A two-helix binder on the rod protein FlgB, one replacement at a time

The surface this binder covers is mostly helical and mostly greasy: leucines, valines, alanines, methionines and phenylalanines, with arginines among them and an aspartate in a nearby loop. It belongs to FlgB, a flagellar basal body rod protein from an Acidobacteriota bacterium. The binder is a small protein that lays two helices across this surface. Each step below makes one or more replacements in the working design, the best version so far. Structures and outcomes alike are computed: a structure prediction model's view of the interface decides each result, and nothing has been measured in a laboratory.

Target sequence: MGEISDTALISALRRGMTVAVAKQVASAGNLANVDTPGFKAKQVTFDDTLGSQLEGLRTTHPQHLQAGAGGATVRESDAPARRDGNNVQLDHELLSMSRAAGDFAAAQTALAAKFRLVRYAINEGR
Starting binder sequence: MSEEEIDRPLKELAKERDTQKKLFKLIEEIGGIRDPEERKKFIEEKILKVLEEQKKYLEKLIEYLEE

Predicted structure:
Amino acid sequence: MGEISDTALISALRRGMTVAVAKQVASAGNLANVDTPGFKAKQVTFDDTLGSQLEGLRTTHPQHLQAGAGGATVRESDAPARRDGNNVQLDHELLSMSRAAGDFAAAQTALAAKFRLVRYAINEGR
Amino acid sequence: MSEEEIDRPLKELAKERDTQKKLFKLIEEIGGIRDPEERKKFIEEKILKVLEEQKKYLEKLIEYLEE
Repeated sequence: MGEISDTALISALRRGMTVAVAKQVASAGNLANVDTPGFKAKQVTFDDTLGSQLEGLRTTHPQHLQAGAGGATVRESDAPARRDGNNVQLDHELLSMSRAAGDFAAAQTALAAKFRLVRYAINEGR
Repeated sequence: MSEEEIDRPLKELAKERDTQKKLFKLIEEIGGIRDPEERKKFIEEKILKVLEEQKKYLEKLIEYLEE
């Protein structure tokens, strides 16, 4: 059962990197609108299981029905809004973007390590 | 898989490390921009552009892995 771990690992790294980019884009958009009256911060969640998709169908709350395109779920943040209706928190979005960038870098590093292992096997002449 | 087929992804990953360093620096710079219009322009012109480059690299690497 151990030999299927490479396929699962690569798939997990692909999903992780895709999610990380989407989160960075969402946070960048939030930061660009930190002073836009009425703007609500967007949060990205990826549903990658059938159970998670079925759970979304059972949720009929209006705020939870705003789904994004491309297999991502985009929701408005429940954070308290300021007087102008904007609920973007600058420090929170900077931290979130930095964290997502770090997640991408970690997945990239893991992928590079996997390629180097394959290269090592080739150099052994097998 | 040949040595060339492995070296190409490794070269692309090396270029991506430089892109990643730029991105972290750009993120740190956002907090120092106080003018809202300047901040929005910085994000749209620099940060989103770098993120699109990352997406393109990711798509290319996925193609290598699925061959």

In the starting model, binder helix 1 sets I6, L10 and L13 against the target's F115, while D7 forms a salt bridge with the target's R119. On helix 2, R39 pairs with the target's D35, I43 sits among A28, L31 and A32, and L58 meets M17 and T18.

The first step combines L23Y on helix 1 with R39Q on helix 2. The pair is predicted to bind much more weakly, so the working design is unchanged. L23 only grazes the target's Q24 and A101, whereas Y23 rests against both and M97. R39 loses its salt bridge with the target's D35, and Q39 makes only slight contact with V34 and L90. A likely reason is that neutral glutamine cannot replace arginine's charge.

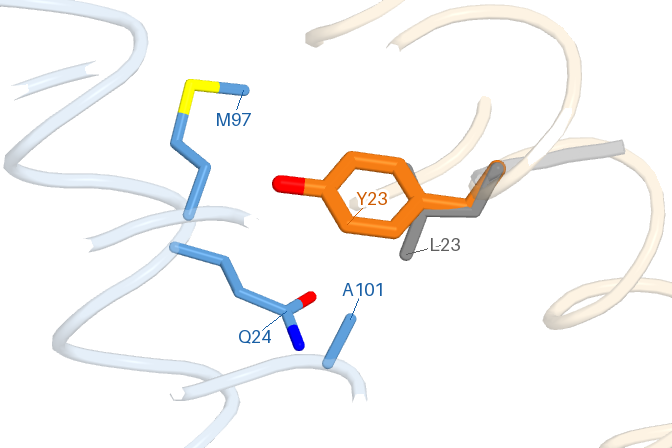
L23Y beside the target's Q24, M97 and A101, with the old side chain in gray, the new one in orange and the target's residues in blue. Each close-up shows one of several predicted models, with close polar atoms joined by dashes; the text counts only contacts that most of the models share.

The second step joins R39H to K40V, neighbors on helix 2. Together they are predicted to impair binding, and neither is kept. H39 gives up V34 and the salt bridge with D35 for contact with the target's L90, while V40 still touches A32, as K40 did. Losing the charge pair again looks like the probable cause, since histidine is usually neutral.

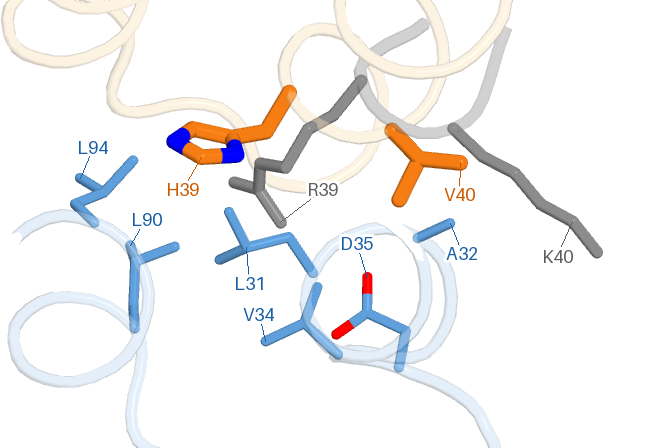
R39H and K40V near the target's L31, A32, V34, D35, L90 and L94.

Next come I6V on helix 1 and L51I on helix 2. Predicted affinity hardly moves, and the working design stays as it was. V6 keeps I6's contacts with the target's F115, V118 and R119; I51 keeps Q24 but loses V25. Both are swaps of one greasy side chain for a similar one, which may explain the small effect.

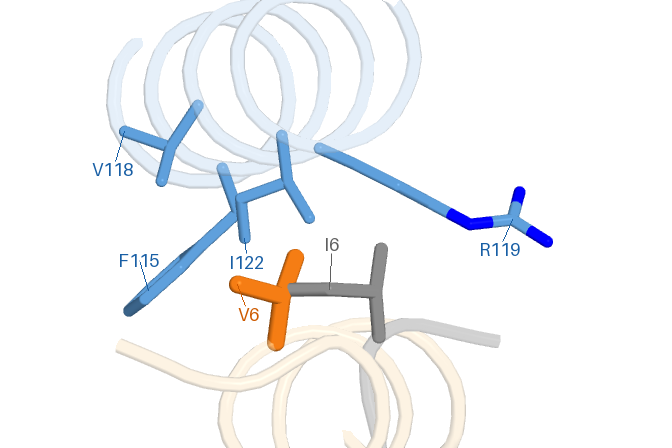
I6V beside the target's F115, V118, R119 and I122.

The fourth step brings E3L near the start of helix 1 and P36K at the start of helix 2. This pair is predicted to bind more tightly, and both replacements are carried forward. E3 barely reaches the target's I122 and N123, but L3 settles against both and R119. K36 stays against D35, where P36 was. Greasy leucine plausibly suits I122, and lysine's positive charge suits D35, though the step cannot divide the credit.

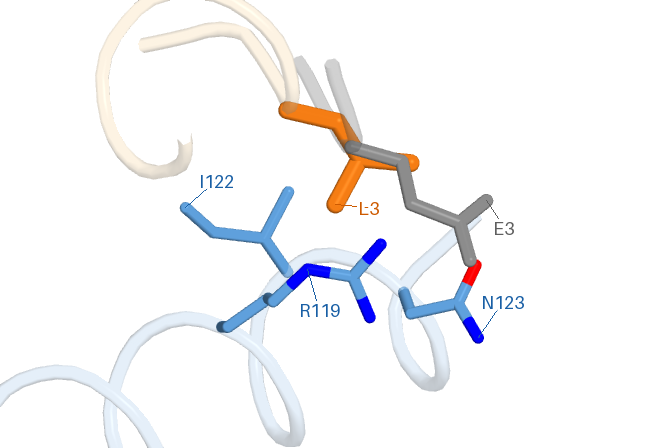
E3L beside the target's R119, I122 and N123.

I6Y and K36H are tried together in the fifth step. They are predicted to destabilize the complex, so I6 and K36 remain. Y6 touches the same target residues as I6, namely F115, V118 and R119, and H36 still lies against D35. Nearby, binder L13 loses L111 and F24 loses A105. Tyrosine's extra bulk may be poorly accommodated, but the histidine could also contribute.

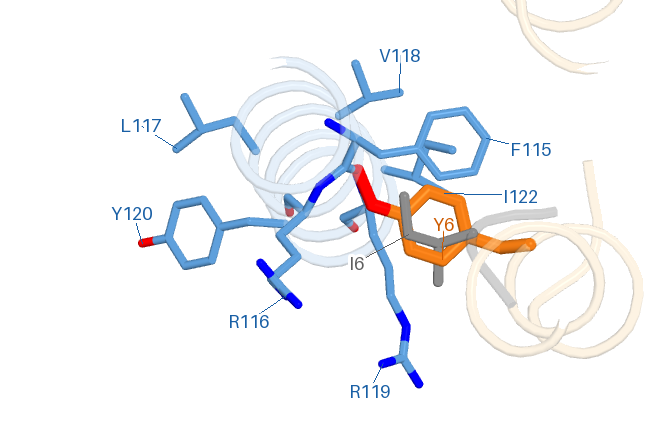
I6Y near the target's F115 to Y120 and I122, with the old binder laid onto the new pose.

The sixth step is I6F alone. Predicted affinity falls, and I6 stays in the working design. F6 keeps V118 and R119 and gains I122, but leaves the target's F115; binder M1 also loses its contact with I122. With no partner to share the blame, this result suggests that a large aromatic ring suits the position less well than a compact greasy side chain.

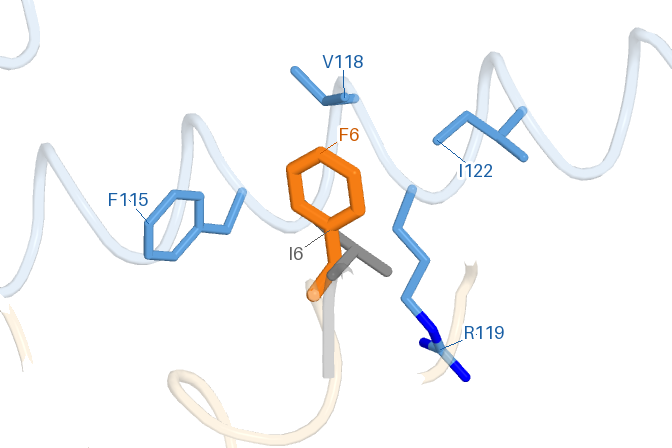
I6F beside the target's F115, V118, R119 and I122.

Step seven puts two tyrosines side by side on helix 2, Q54Y and K55Y. The complex is predicted to be strongly destabilized, and both are dropped. Y54 stays against the target's V21 and F104 but loses Q54's hydrogen bond to Q24. Y55 leaves V21 for L50, G51 and L54. Two bulky rings may crowd a place that slimmer, flexible side chains fill comfortably.

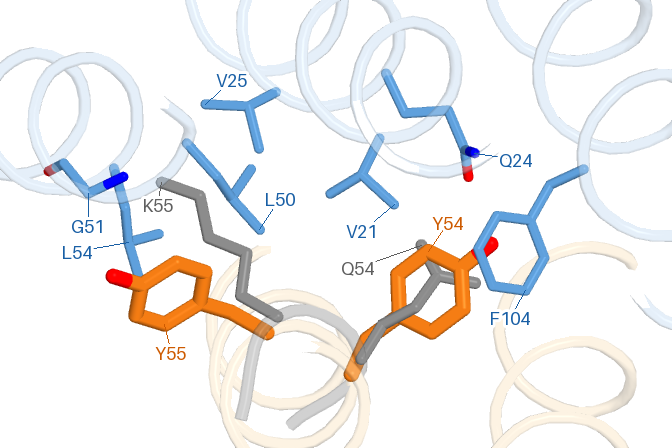
Q54Y and K55Y near the target's V21, Q24, V25, L50, G51, L54 and F104.

The eighth step is I43T, in helix 2. It is predicted to improve binding, and T43 joins the working design. The new side chain touches the same three target residues as the old one, A28, L31 and A32. Elsewhere, Q54 loses its hydrogen bond to Q24, and binder R17 comes close to the like-charged R116. The contacts do not explain the gain.

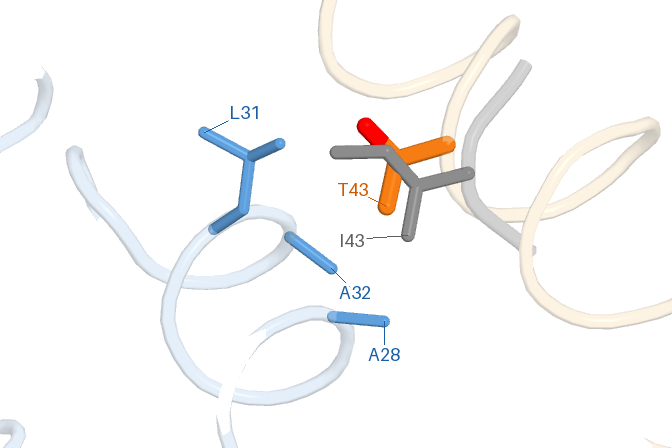
I43T beside the target's A28, L31 and A32.

I6V returns in the ninth step, this time with E16L, also on helix 1. The two are predicted to bind more tightly, and both are kept. V6 holds F115 and R119 but releases V118. L16 takes E16's place against the target's F104, where a greasy side chain probably fits better than a charged one. The step does not separate the two effects.

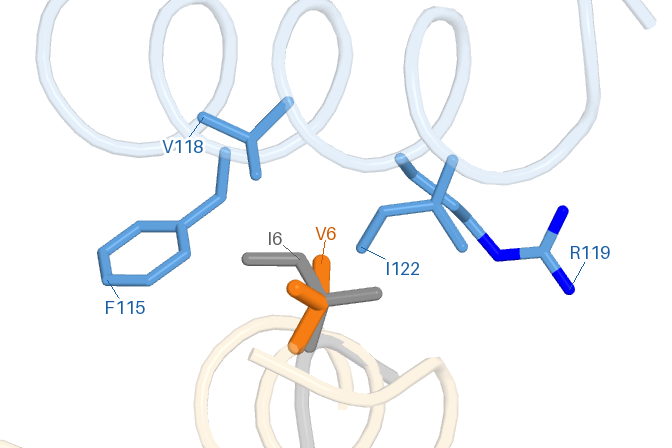
I6V beside the target's F115, V118, R119 and I122.

The tenth step is D7F on helix 1. Predicted affinity stays about level, and D7 remains. The salt bridge with the target's R119 disappears, though F7 still lies against that arginine. Binder L3 also loses R119, and E66 loses its salt bridge with R14. The D7 charge pair, then, seems to add little to the prediction.

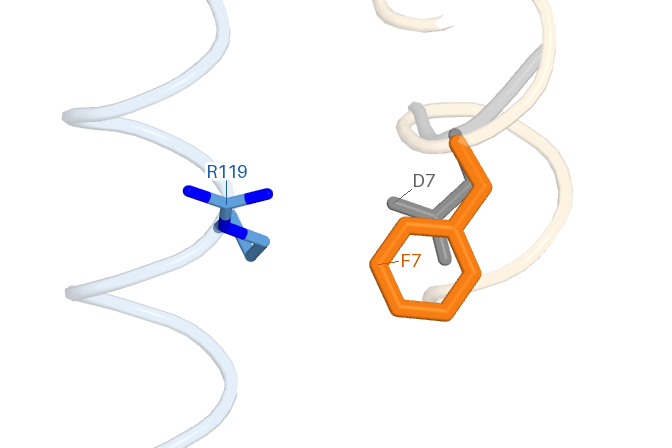
D7F beside the target's R119.

Three replacements arrive in step eleven: P9R and Q20V on helix 1, and Q54K on helix 2. As a set they are predicted to stabilize the complex, and all three are carried forward. R9 meets the target's F115, as P9 did. V20 keeps F104 and A105 but gives up A101. K54 holds V21 and F104 and adds a hydrogen bond to Q24. Valine's greasy surface plausibly suits F104 and A105, but no single replacement can claim the gain.

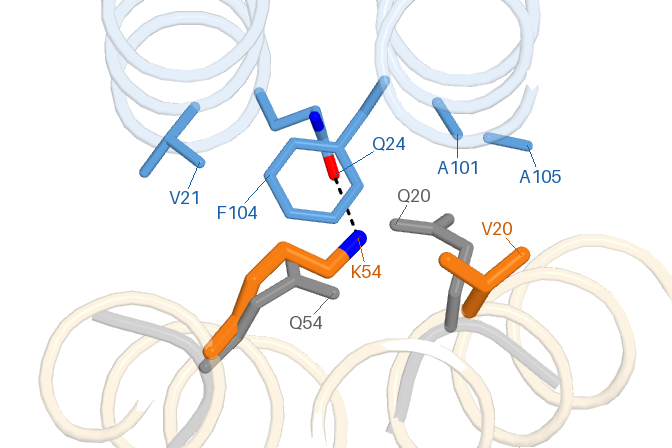
Q20V and Q54K near the target's V21, Q24, A101, F104 and A105.

Step twelve reverses a charge on helix 1 with R17E. The complex is predicted to be about as stable as before, and R17 stays. R17 lies against the target's Q108 and has a hydrogen bond to T109; E17 only grazes Q108. That hydrogen bond apparently counts for little here.

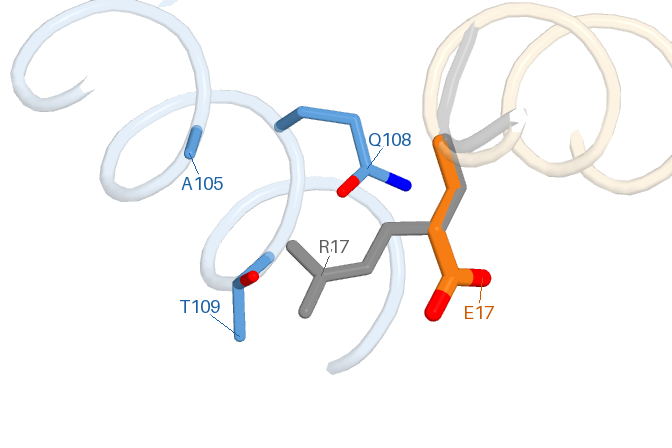
R17E beside the target's A105, Q108 and T109.

In step thirteen, R9I replaces the arginine introduced earlier on helix 1. Predicted binding is essentially unchanged, and R9 is retained. Both side chains rest against the target's F115, so a positive charge does not appear necessary at this position.

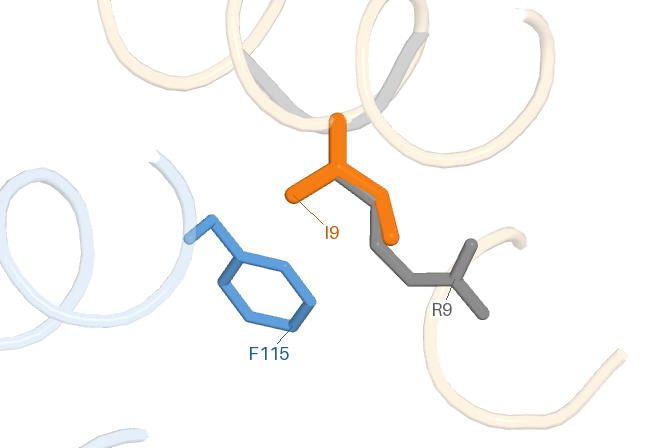
R9I beside the target's F115.

The fourteenth step pairs L3W with I27L, both on helix 1. Neither a clear gain nor a clear loss in affinity is predicted, and the working design stands. W3 loses R119 and only skims the target's I122 and N123, while D7 loses its salt bridge with R119. L27 keeps I27's contacts with M97 and S98, as might be expected from two greasy side chains of equal size.

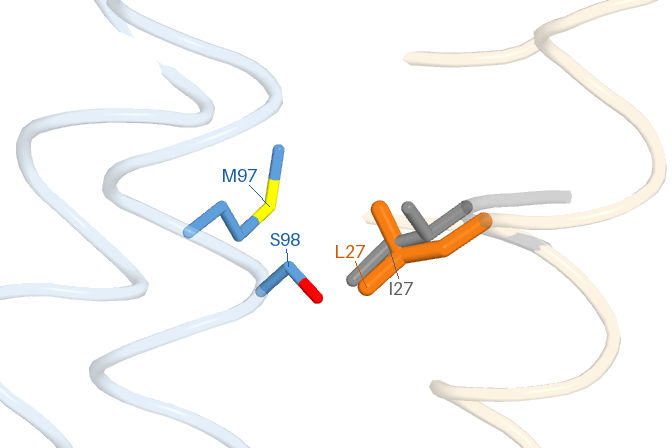
I27L beside the target's M97 and S98.

Step fifteen combines L16I on helix 1 with L58F and E59M on helix 2. Predicted affinity is again about the same, and none is adopted. I16 keeps the target's F104 and adds Q108. F58 keeps M17 and T18 and reaches V21, L57 and F104, while M59 finds L57, where E59 had no steady contact. The contacts do not explain why this wider reach brings no gain.

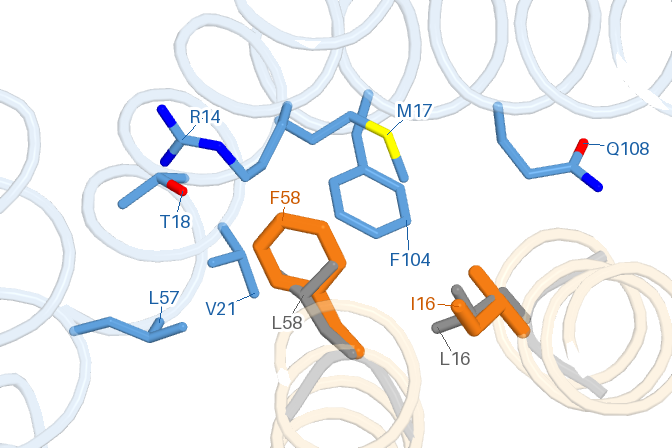
L16I and L58F near the target's R14, M17, T18, V21, L57, F104 and Q108.

The sixteenth step is D7Q. It is predicted to leave binding much as it was, and D7 stays. Q7 has no steady contact with the target, so the salt bridge with R119 is gone without a replacement. As with D7F, the prediction seems nearly indifferent to this charge pair.

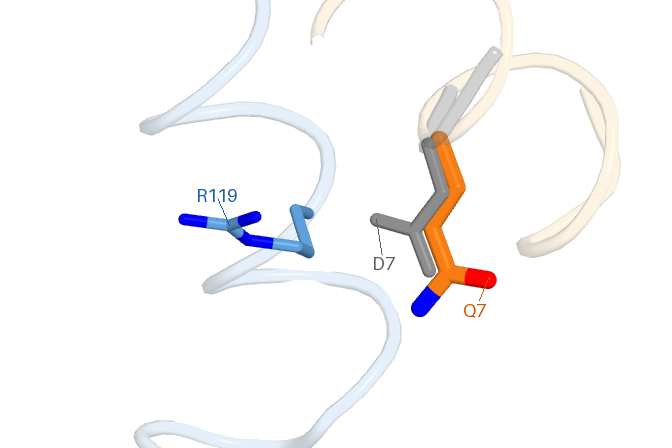
D7Q beside the target's R119.

Step seventeen joins D7T on helix 1 to I62N on helix 2. The pair is predicted to bind about as well as the working design, which is not changed. T7 loses R119, while N62 trades I62's packing against the target's R14 for a hydrogen bond to it. Polar asparagine can plausibly serve beside this arginine as well as a greasy side chain does.

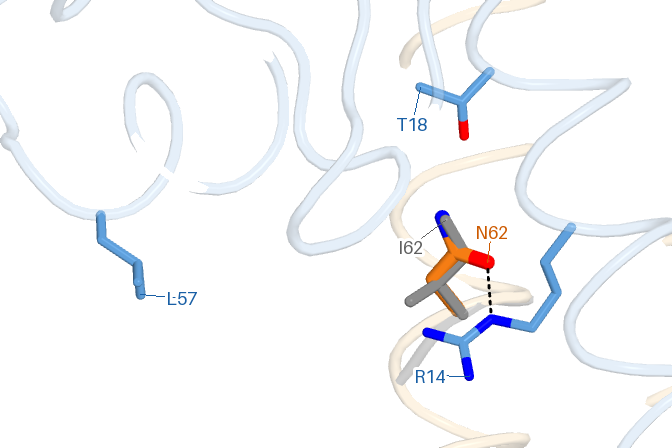
I62N beside the target's R14, T18 and L57.

The best design is therefore the one reached at step eleven, carrying E3L, I6V, P9R, E16L, Q20V, P36K, I43T and Q54K. It is predicted to bind far more tightly than the starting design, with a confidently modelled interface.

Final binder sequence: MSLEEVDRRLKELAKLRDTVKKLFKLIEEIGGIRDKEERKKFTEEKILKVLEEKKKYLEKLIEYLEE

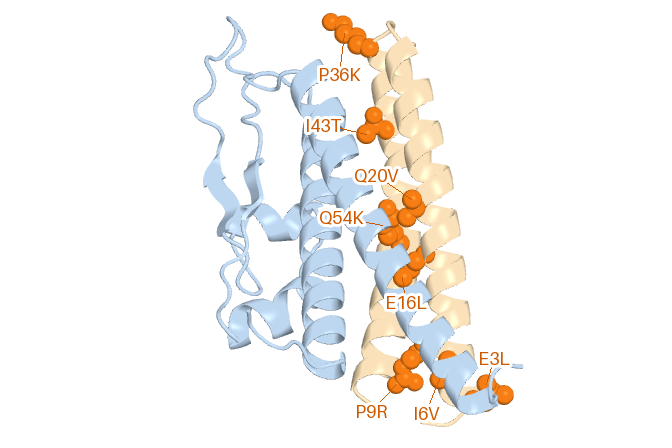
The whole final complex, with the target in pale blue, the binder in pale orange and the side chains that differ from the start as orange spheres.

The predictions favor a binder whose helix 1 shows this target a compact, greasy face. V6, L10 and L13 line the region around F115, L111 and A112, and L16 and V20 cover F104 and A105. At position 6, isoleucine and valine serve, while phenylalanine is disfavored on its own and tyrosine did poorly alongside another replacement. Leucine at position 3 belongs to a favorable pair, and tryptophan offers no clear advantage there.

On helix 2, the predictions favor keeping R39 opposite the target's D35, since both pairs that removed it fared worse, though their partners may share the blame. K36 places another positive charge near D35. T43 is favored over isoleucine for reasons the contacts do not reveal. K54 and K55 suit the area around V21, Q24 and F104, where paired tyrosines are best avoided. L51 and L58 supply greasy contact with Q24, V25, M17 and T18.

Positions 7, 9 and 17 look more forgiving: losing the D7 salt bridge, the R9 charge or the R17 hydrogen bond changes little. The broader lesson is to value fit over the sheer number of contacts, to protect the charge pair at D35, and to test replacements singly when the credit matters.